# Minibinder substitutions against an SDR family oxidoreductase

The target was an SDR family oxidoreductase from Alphaproteobacteria.

Target sequence: MDLNLKGKKVIVTGGTRGIGAAIVDLFLSEGAEVAYCARSADQVTETVKAHQQKGCVVYGAAVDVSDKQAYLAWLRKAVDDLGGLDILVPNVSGGAQPGLEGWESAFSIDLMASVMACESMLEVLSKSSCGAITVITTISGLEQTGGPSAYGTLKAGLVSYCGQLSELAGAHGVRVNCVSPGPIMVKDGFWGQAEGQNPDMVAQVKARHHSGRLGTPEEVANAVVFLSSPQSSWITGTNLIIDGGFTKRIQF

Starting binder: SNSDEVMDLLIQMALAYFGDADDYDPDDPSGKNIEAFFKFIKKVSSGMDKLTPEEVREMFWDFLKDN

The predicted pose of the binder on its target:
């Protein structure tokens, strides 16, 4: 299947590692032009250099998305550098922070950074013949969390927001969908470290998947890039669970 | 079984609080919380047959206050 992504103009937030890096890599391999941000200036510099050496068209910036003025300025600059926008992928997440600080972080980074990107970019996306937004959420917004969780709560709010936004955006020819991953193995992330630290827990998590393993960032990227592509022109307002059968609910 | 329910809670807590952490720095507050959580999981796992789900939930909220 040709995804018809050559020359498409893409913004990905949080694009230097994990799921975000796999999303950027896949868009670039399909011939898209990608602007992305991350917190680490070193990781941005390294990944931009690597992509440019492959002949890819990329624009990277170190941005703290909780700095609202800098973040909005970067989003506008990314559109200018790309010369427009076809696809927006809000992926940035705040990481592990329990307590009240975790609630403030989840509000600012896991919810508002995505809302700000969607609302500030809707007009330019509406000028595209194939405008699309694909938001990275989580099954933790849809499942029990062992107690109140800021991350799970704000991601559930984001799922609801995307459904509501899809009605408004649809009037402007822009599709809006969520992708909710289950447990994903990232080498330098929590599950990569948990494999050495708590092997019994990781074995139990693996056993809850039909394939006996956690998902990969590339498996998530496949869904995100497909849903963002013109080939998904009849898909909007959905939340696609990508969890290898980890959750047992029948989806209607 | 209590041990199955306790393991369920540990997995839920890991997914909801820590499992989307792509950035690990032990000198960062978030990195220190992840390391402390690994120690918490180890403690609960060693006592899993003796702990109820409610006891584990209470231990976790106390853990969050202390870390």
């Amino acid at each position: 299947m040709d995804l018809n992504l050559k020359g498409k103009k893409v913004i990905v937030t949080g694009g230097t590692r994990g799921i975000g890096a796999a999303i950027v890599d896949l868009f670039l391999s399909e011939g898209a032009e990608v602007a992305y941000c991350a917190r680490s200036a070193d990781q941005v510099t390294e990944t931009v250099k690597a992509h440019q050496q492959k002949g890819c068209v990329v624009y990277g910036a170190a941005v703290d998305v909780s700095d609202k003025q800098a973040y909005l300025a970067w989003l506008r600059k990314a559109v200018d550098d790309l010369g427009g926008l076809d696809i927006l992928v809000p992926n940035v997440s705040g990481g592990a922070q329990p307590g009240l600080e975790g609630w403030e972080s989840a509000f600012s980074i896991d919810l508002m950074a995505s809302v700000m990107a969607c609302e500030s970019m809707l007009e330019v996306l509406s000028k595209s013949s194939c405008g699309a937004i694909t938001v990275i959420t989580t099954i933790s917004g849809l499942e029990q969390t062992g107690g109140p969780s800021a991350y799970g709560t704000l991601k559930a709010g984001l799922v609801s927001y995307c459904g509501q936004l899809s009605e408004l955006a649809g009037a402007h020819g822009v599709r809006v969908n969520c992708v909710s991953p289950g447990p994903i193995m990232v080498k330098d992330g929590f599950w990569g470290q948990a494999e050495g630290q708590n092997p019994d827990m990781v074995a139990q998590v693996k056993a809850r998947h039909h394939s006996g393993r956690l998902g990969t960032p590339e498996e998530v990227a496949n869904a995100v890039v497909f849903l963002s592509s013109p080939q998904s022109s009849w898909i909007t307002g959905t939340n696609l669970i990508i969890d290898g059968g980890f959750t047992k609910r029948i989806q209607f | 079984s209590n041990s199955d329910e306790v393991m369920d809670l540990l997995i839920q807590m890991a997914l909801a609080y820590f499992g989307d952490a792509d950035d690990y720095d032990p000198d960062d507050p978030s990195g220190k919380n992840i390391e402390a959580f690994f120690k918490f999981i180890k403690k609960v796992s060693s006592g899993m047959d003796k702990l109820t789900p409610e006891e584990v939930r209470e231990m976790f909220w106390d853990f969050l206050k202390d870390n």

Every structure and outcome here came from computational prediction, and none was measured in an assay.

## Ile11→Val

Ile11, in the binder's first helix, lay against target Gln204, Val205, Arg208 and Phe246. Ile11→Val left the binder weaker in the prediction. Valine reached only Val205 and Arg208, so it was probably too short to fill the site. The starting design remained the current lead.

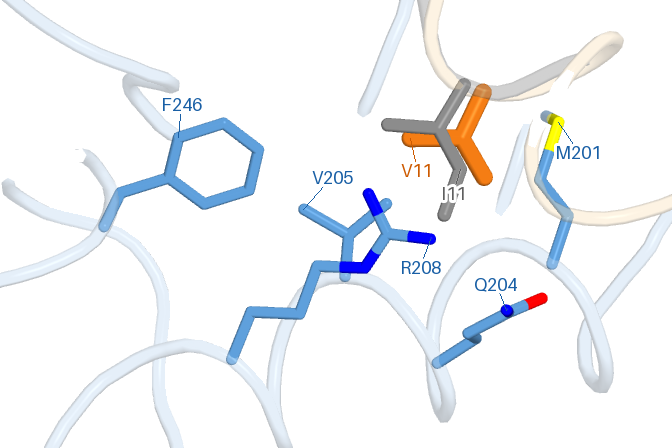
Ile11→Val near target Gln204, Val205, Arg208 and Phe246, with the old side chain gray, the new one orange and target residues blue. Dashes in these pictures mark polar contacts in a single prediction; only those that persist from model to model count as bonds in the text.

## Ala14→Ser

Further along that helix, Ala14 nestled against target Phe190, Trp191 and Met201. The predicted outcome of Ala14→Ser was no real change in binding. Serine kept the same partners, suggesting room for a small hydroxyl, while neighboring residues gained some contacts and lost others. It was not adopted here.

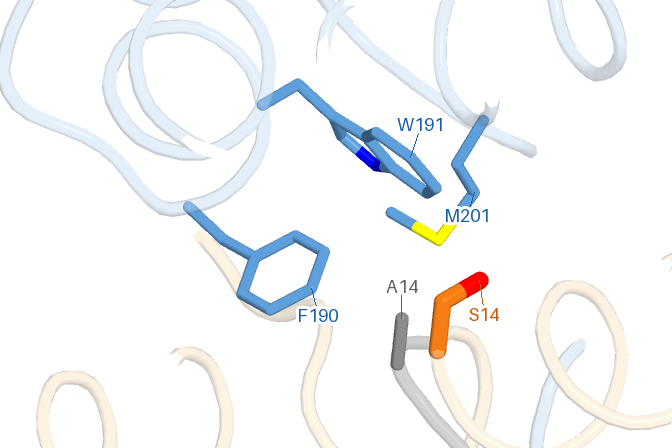
Ala14→Ser beside target Phe190, Trp191 and Met201.

## Ile11→Tyr

This variant put an aromatic ring where Ile11 met target Gln204, Val205, Arg208 and Phe246. According to the prediction, it bound far worse than the current lead. The complex could not be modelled with confidence, so there were no new contacts to trust. Tyrosine was plausibly too bulky, and isoleucine stayed.

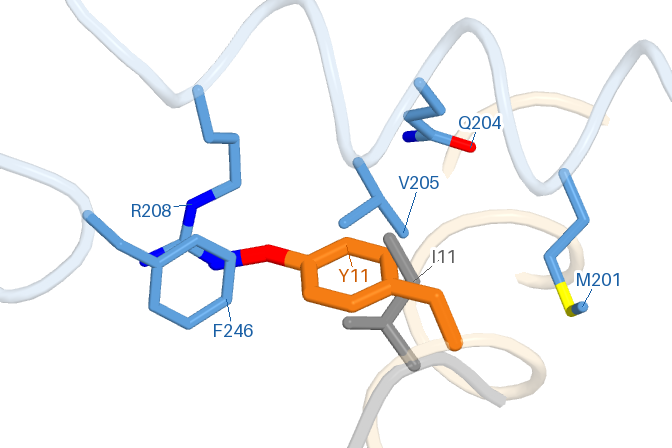
Ile11→Tyr with target Met201, Gln204, Val205, Arg208 and Phe246.

## Ala16→Gly

Ala16, in the first helix, touched target Thr145 and hydrogen-bonded through its backbone to Ser149. Predicted binding after Ala16→Gly was stronger. Glycine kept the backbone bond and gave up Thr145. Elsewhere, binder Lys42 gained a hydrogen bond to target Gln197, and Ile11 lost touch with Phe246.

Glycine usually destabilizes helices, but removing the methyl may have eased a tight fit against the target loop. This variant became the current lead.

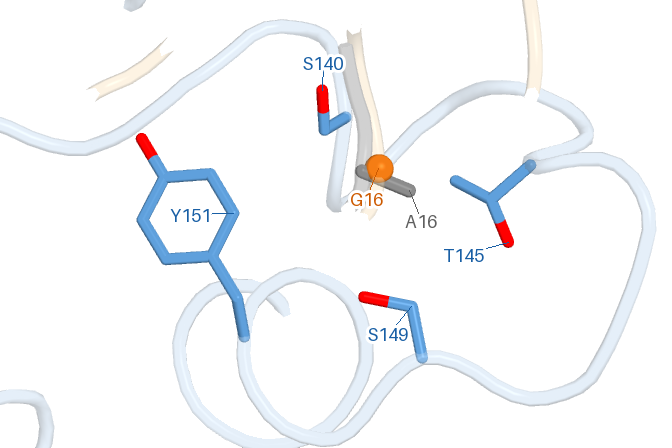
Ala16→Gly among target Ser140, Thr145, Ser149 and Tyr151.

## Met7→Leu and Arg57→Lys

Met7, in the first helix, rested on target Met201 and Gln204, while Arg57, in the third, hydrogen-bonded to the backbone of target Gly146. The computed consequence for complex formation was a loss, and the pair was dropped.

Leu7 kept methionine's partners, but Lys57 found no stable contact and the binder shifted position. Lysine is shorter than arginine and may have fallen short of the backbone, though neither substitution was tested alone.

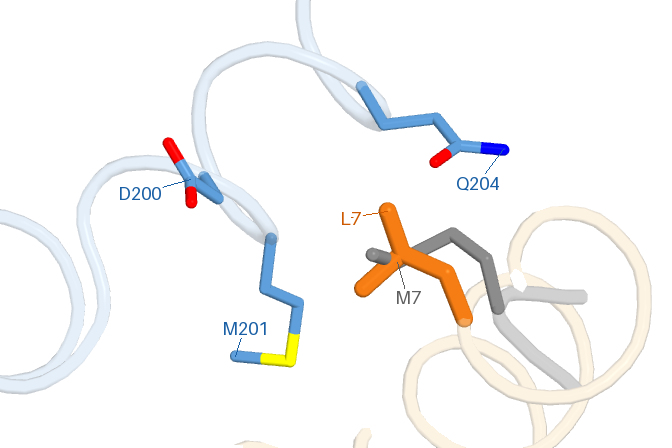
Met7→Leu beside target Asp200, Met201 and Gln204.

## Ala21→Phe

Ala21, in the loop after the first helix, shared a backbone-to-backbone hydrogen bond with target Phe190. Once Ala21→Phe was made, the modelled binder gripped about as tightly as the current lead. The bond survived and the ring touched target Gly95, apparently adding little to a position that worked through its main chain. Alanine stayed.

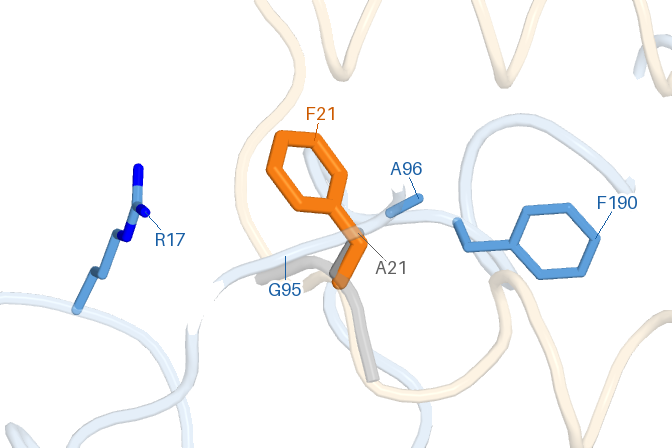
Ala21→Phe near target Arg17, Gly95, Ala96 and Phe190.

## Ala14→Gln and Phe18→Leu

Ala14 faced target Phe190, Trp191 and Met201, and Phe18, at the end of the same helix, contacted target Ala96 and Phe190. Together, the substitutions left a weaker predicted binder and were discarded.

Gln14 kept its neighbors, but Leu18 lost Ala96. The binder moved, pulling Leu15 off target Pro183 and Trp191. Crowding at position 14, the missing ring at 18, or both could have been responsible.

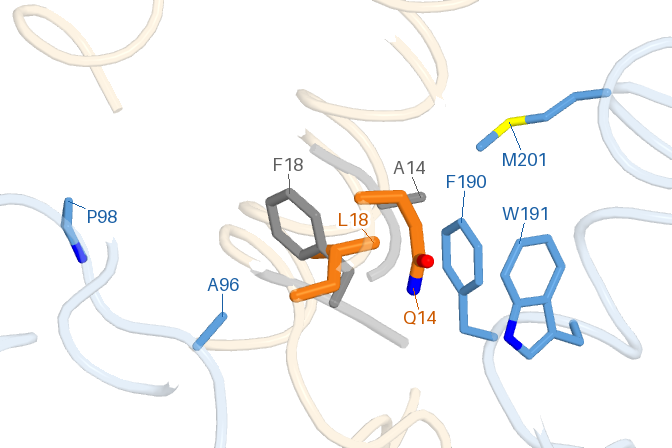
Ala14→Gln and Phe18→Leu with target Ala96, Pro98, Phe190, Trp191 and Met201.

## Ala14→Pro and Asp22→Phe

Ala14 sat against target Phe190, Trp191 and Met201, while Asp22, in the binder's loop, touched target Gly18 and Val186. The computed outcome was a loss of binding, so the current lead stood.

Pro14 lost Met201, and Phe22 traded aspartate's contacts for a backbone bond with target Phe190. Hydrogen bonds from binder Tyr17 and Gly19 also disappeared. Proline lacks the amide hydrogen a helix relies on and may have distorted it, but the loop substitution could equally have contributed.

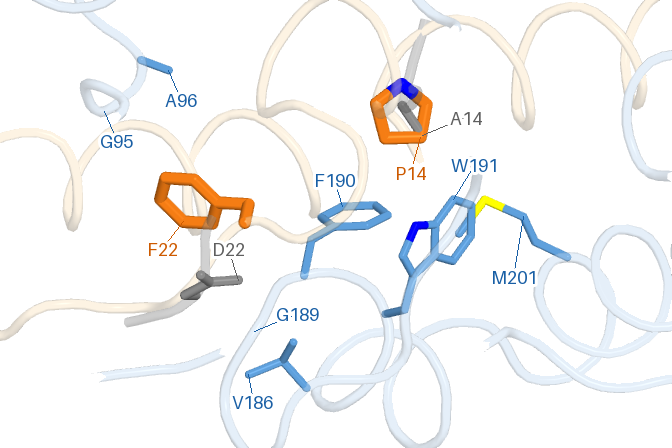
Ala14→Pro and Asp22→Phe with target Val186, Gly189, Phe190, Trp191 and Met201.

## Leu15→Arg

Leu15, in the first helix, lay among target Pro183, Trp191 and Phe246, with its backbone hydrogen-bonded to Ser140. According to the prediction, the Leu15→Arg variant bound worse than the current lead, and it was set aside.

Arginine formed a salt bridge with target Glu143 and still reached Ser140 and Phe246, but it left Pro183 and Trp191, and the binder shifted. The ion pair probably could not repay the cost of putting a charge in a hydrophobic pocket.

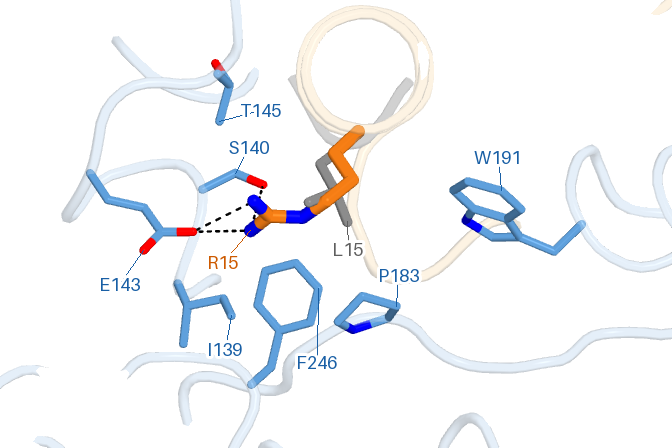
Leu15→Arg among target Ser140, Glu143, Pro183, Trp191 and Phe246.

## Arg57→Lys and Phe60→Thr

In the third helix, Arg57 bonded to the backbone of target Gly146, which Phe60 only grazed. Predicted binding after these substitutions was weaker, and neither was kept.

Lys57 again had no lasting partner, and Thr60 remained marginal. The repeated result hinted that arginine's hydrogen bond mattered, although removing Phe60 might also have loosened the binder's own core.

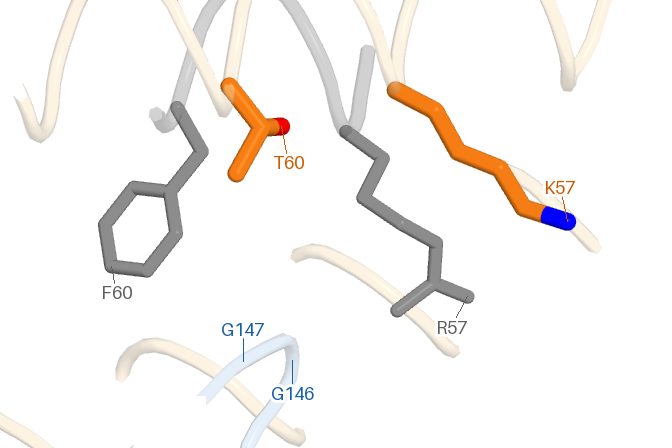
Arg57→Lys and Phe60→Thr near target Gly146 and Gly147.

## Asp20→Asn and Phe60→Thr

Asp20, in the binder's loop, hydrogen-bonded to target Ser93 and Tyr151, despite lying near the like-charged Asp110. Phe60 just brushed target Gly146. For complex formation, the pair meant a predicted loss, and it was not retained.

Asn20 turned instead to the backbone of target Gly182 and Ile184, while Thr60 stayed peripheral. Keeping the original hydrogen bonds may have mattered more than relieving charge repulsion, but Phe60→Thr, shared with the previous variant, clouded that reading.

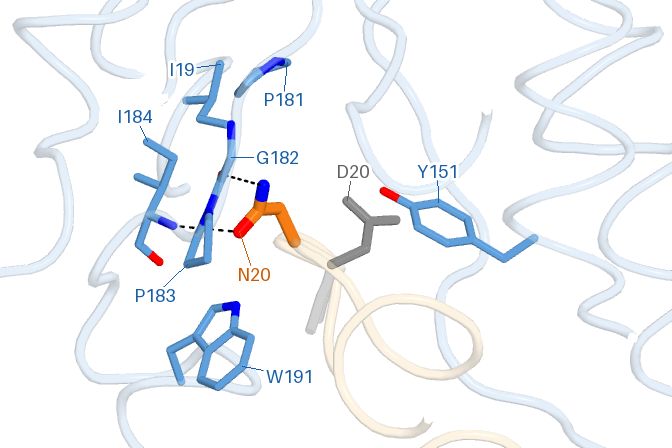
Asp20→Asn near target Tyr151, Gly182, Pro183 and Ile184.

## Phe38→Arg

Phe38, in the second helix, covered target Phe190, Gln193, Ala194 and Gln197. With Phe38→Arg in place, the binder was expected to grip more loosely than the current lead.

Arginine hydrogen-bonded to the Phe190 backbone but no longer packed against that residue or Ala194, and binder Ala21 lost its own bond to Phe190. A flexible, charged chain seemed a poor replacement for a flat ring, so phenylalanine stayed.

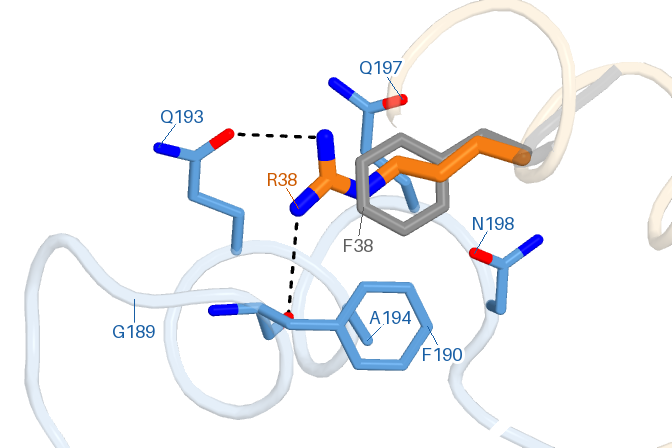
Phe38→Arg against target Phe190, Gln193, Ala194 and Gln197.

## Asn33→Leu

Asn33, also in the second helix, touched target Pro98 and hydrogen-bonded to the backbone of Ala96. Asn33→Leu left the binder stronger in the prediction.

Leucine gave up the hydrogen bond and lay along target Ala96, Gln97 and Pro98. With alanine and proline offering nonpolar surface, burying that loop was probably worth more than a polar contact for which water could compete. This variant became the current lead.

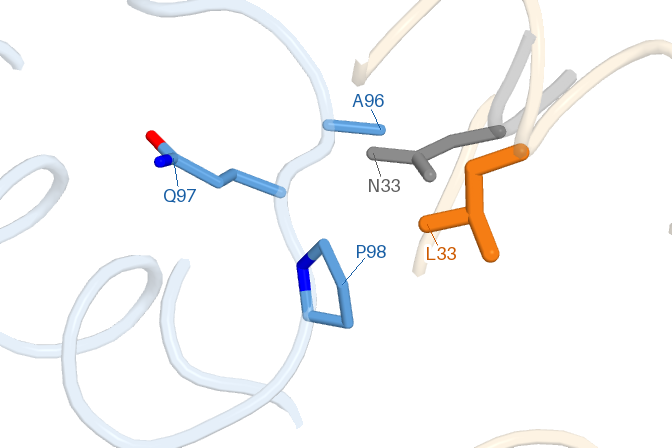
Asn33→Leu along target Ala96, Gln97 and Pro98.

## Ala14→Ser and Ile41→Val

Ala14 contacted target Phe190, Trp191 and Met201, and Ile41, in the second helix, contacted target Asn198 and Met201. The predicted outcome was a gain in binding, and both substitutions were carried forward in the current lead.

Both new residues kept the old partners, and binder Tyr24 picked up target Gly189, which hardly explained the gain. Serine alone had been neutral, but in an earlier background, so the benefit could have come from valine or from the combination.

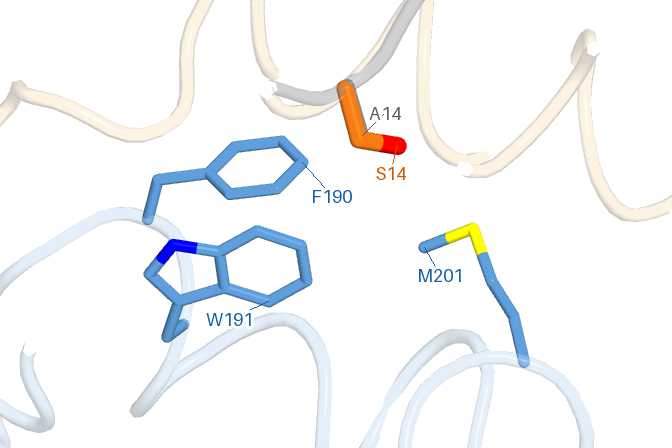
Ala14→Ser with target Phe190, Trp191 and Met201.

## Phe38→Leu

Phe38 spanned target Phe190, Gln193, Ala194 and Gln197, and its backbone bonded to Asn198. According to the prediction, the Phe38→Leu variant bound worse than the current lead, and it was dropped.

Leucine kept all those partners, but binder Tyr24 lost target Gly189 and Lys42 lost Gln197. Taken with the arginine result, this suggested that the site favored a broad aromatic face, and that hydrophobicity alone was not enough.

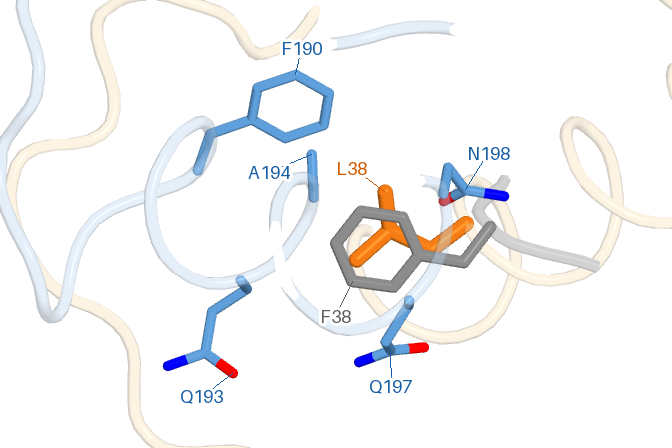
Phe38→Leu beside target Phe190, Gln193, Ala194, Gln197 and Asn198.

## Tyr17→His and Phe18→Pro

Tyr17 lay on target Gly147 and Ser149 and hydrogen-bonded to the Pro148 backbone, while its neighbor Phe18 touched target Ala96 and Phe190. Computed binding after the substitutions was weaker, so both original residues stayed.

The binder settled differently, with His17 moving to target Phe190 and Pro18 touching Ala96 and Tyr151. Hydrogen bonds from binder Gln12 and Gly19 were lost too. Histidine's shorter reach or proline's rigid backbone could have unseated this end of the helix.

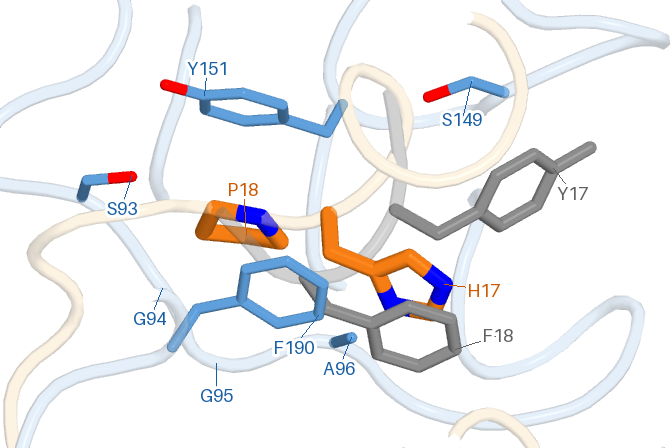
Tyr17→His and Phe18→Pro with target Ala96, Ser149, Tyr151 and Phe190.

## Asp8→Asn

Asp8, in the first helix, formed a salt bridge with target Arg208. Asp8→Asn made no real difference to predicted complex formation. Asparagine hydrogen-bonded to the same arginine, suggesting that a neutral polar partner was sufficient. The current lead kept its aspartate.

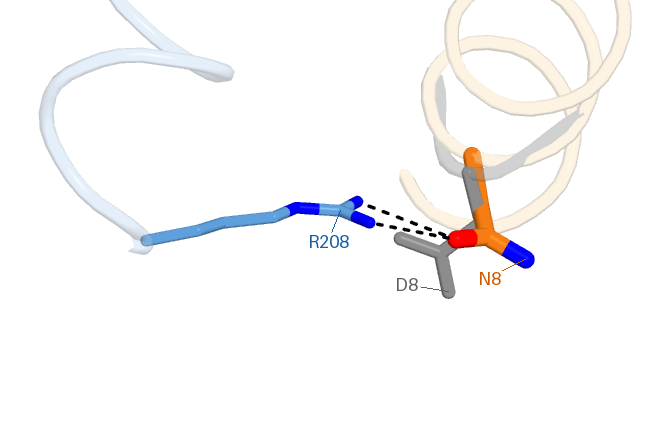
Asp8→Asn beside target Arg208.

## Met13→Ser and Val41→Met

Met13, in the first helix, rested on target Gly146, and Val41 sat against target Asn198 and Met201. Once both were replaced, the modelled binder gripped far more loosely than the current lead, and the pair was rejected.

Ser13 only skimmed target Thr145 and Gly146. Met41 kept valine's partners, but binder Ser14 lost Met201 and Gln12 lost its bond to Gly146. Lost packing at position 13 and crowding at 41 were both plausible, and this variant could not separate them.

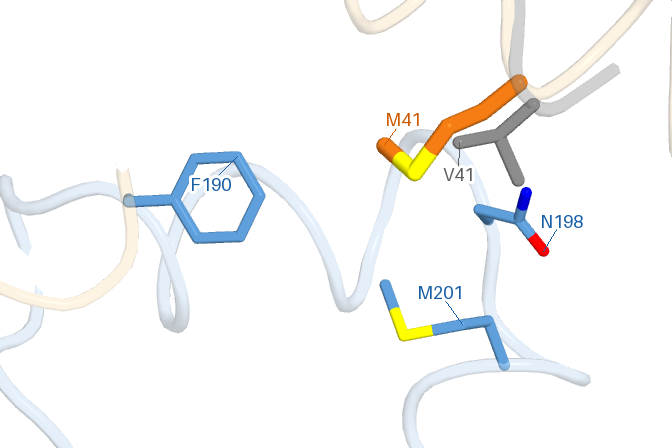
Val41→Met near target Phe190, Asn198 and Met201.

## The resulting design

The best design combined Ala14→Ser, Ala16→Gly, Asn33→Leu and Ile41→Val. It was predicted to bind far better than the starting binder, with a confidently modelled interface.

Final sequence: SNSDEVMDLLIQMSLGYFGDADDYDPDDPSGKLIEAFFKFVKKVSSGMDKLTPEEVREMFWDFLKDN

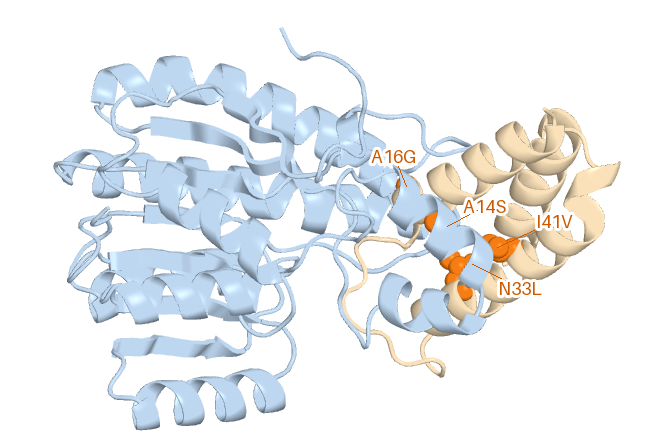
The final complex, with the target pale blue, the binder pale orange and side chains that differ from the start as orange spheres.

## What this target wants from a binder

The predictions favored well-fitted nonpolar side chains at the heart of the interface: binder Ile11 against target Val205 and its neighbors, Leu15 in the Pro183, Trp191 and Phe246 pocket, and aromatic Phe38 over Phe190 and Ala194. They also preferred leucine at binder position 33, along the target's Ala96 to Pro98 loop, and glycine at 16, beside target Ser149.

Evidence from paired substitutions was less certain. It supported a small residue at binder position 14, valine at 41, and keeping Met13, Tyr17 and Phe18. It also favored Asp20 for its bonds to target Ser93 and Tyr151, and Arg57 for its bond to Gly146. Binder position 8 accepted aspartate or asparagine opposite target Arg208, and position 21 accepted alanine or phenylalanine.

The predictions argued against shrinking or greatly enlarging Ile11, putting arginine at 15 or 38, removing the ring at 38 and, more tentatively, placing proline in the first helix. New polar contacts did not make up for lost packing at the hydrophobic sites.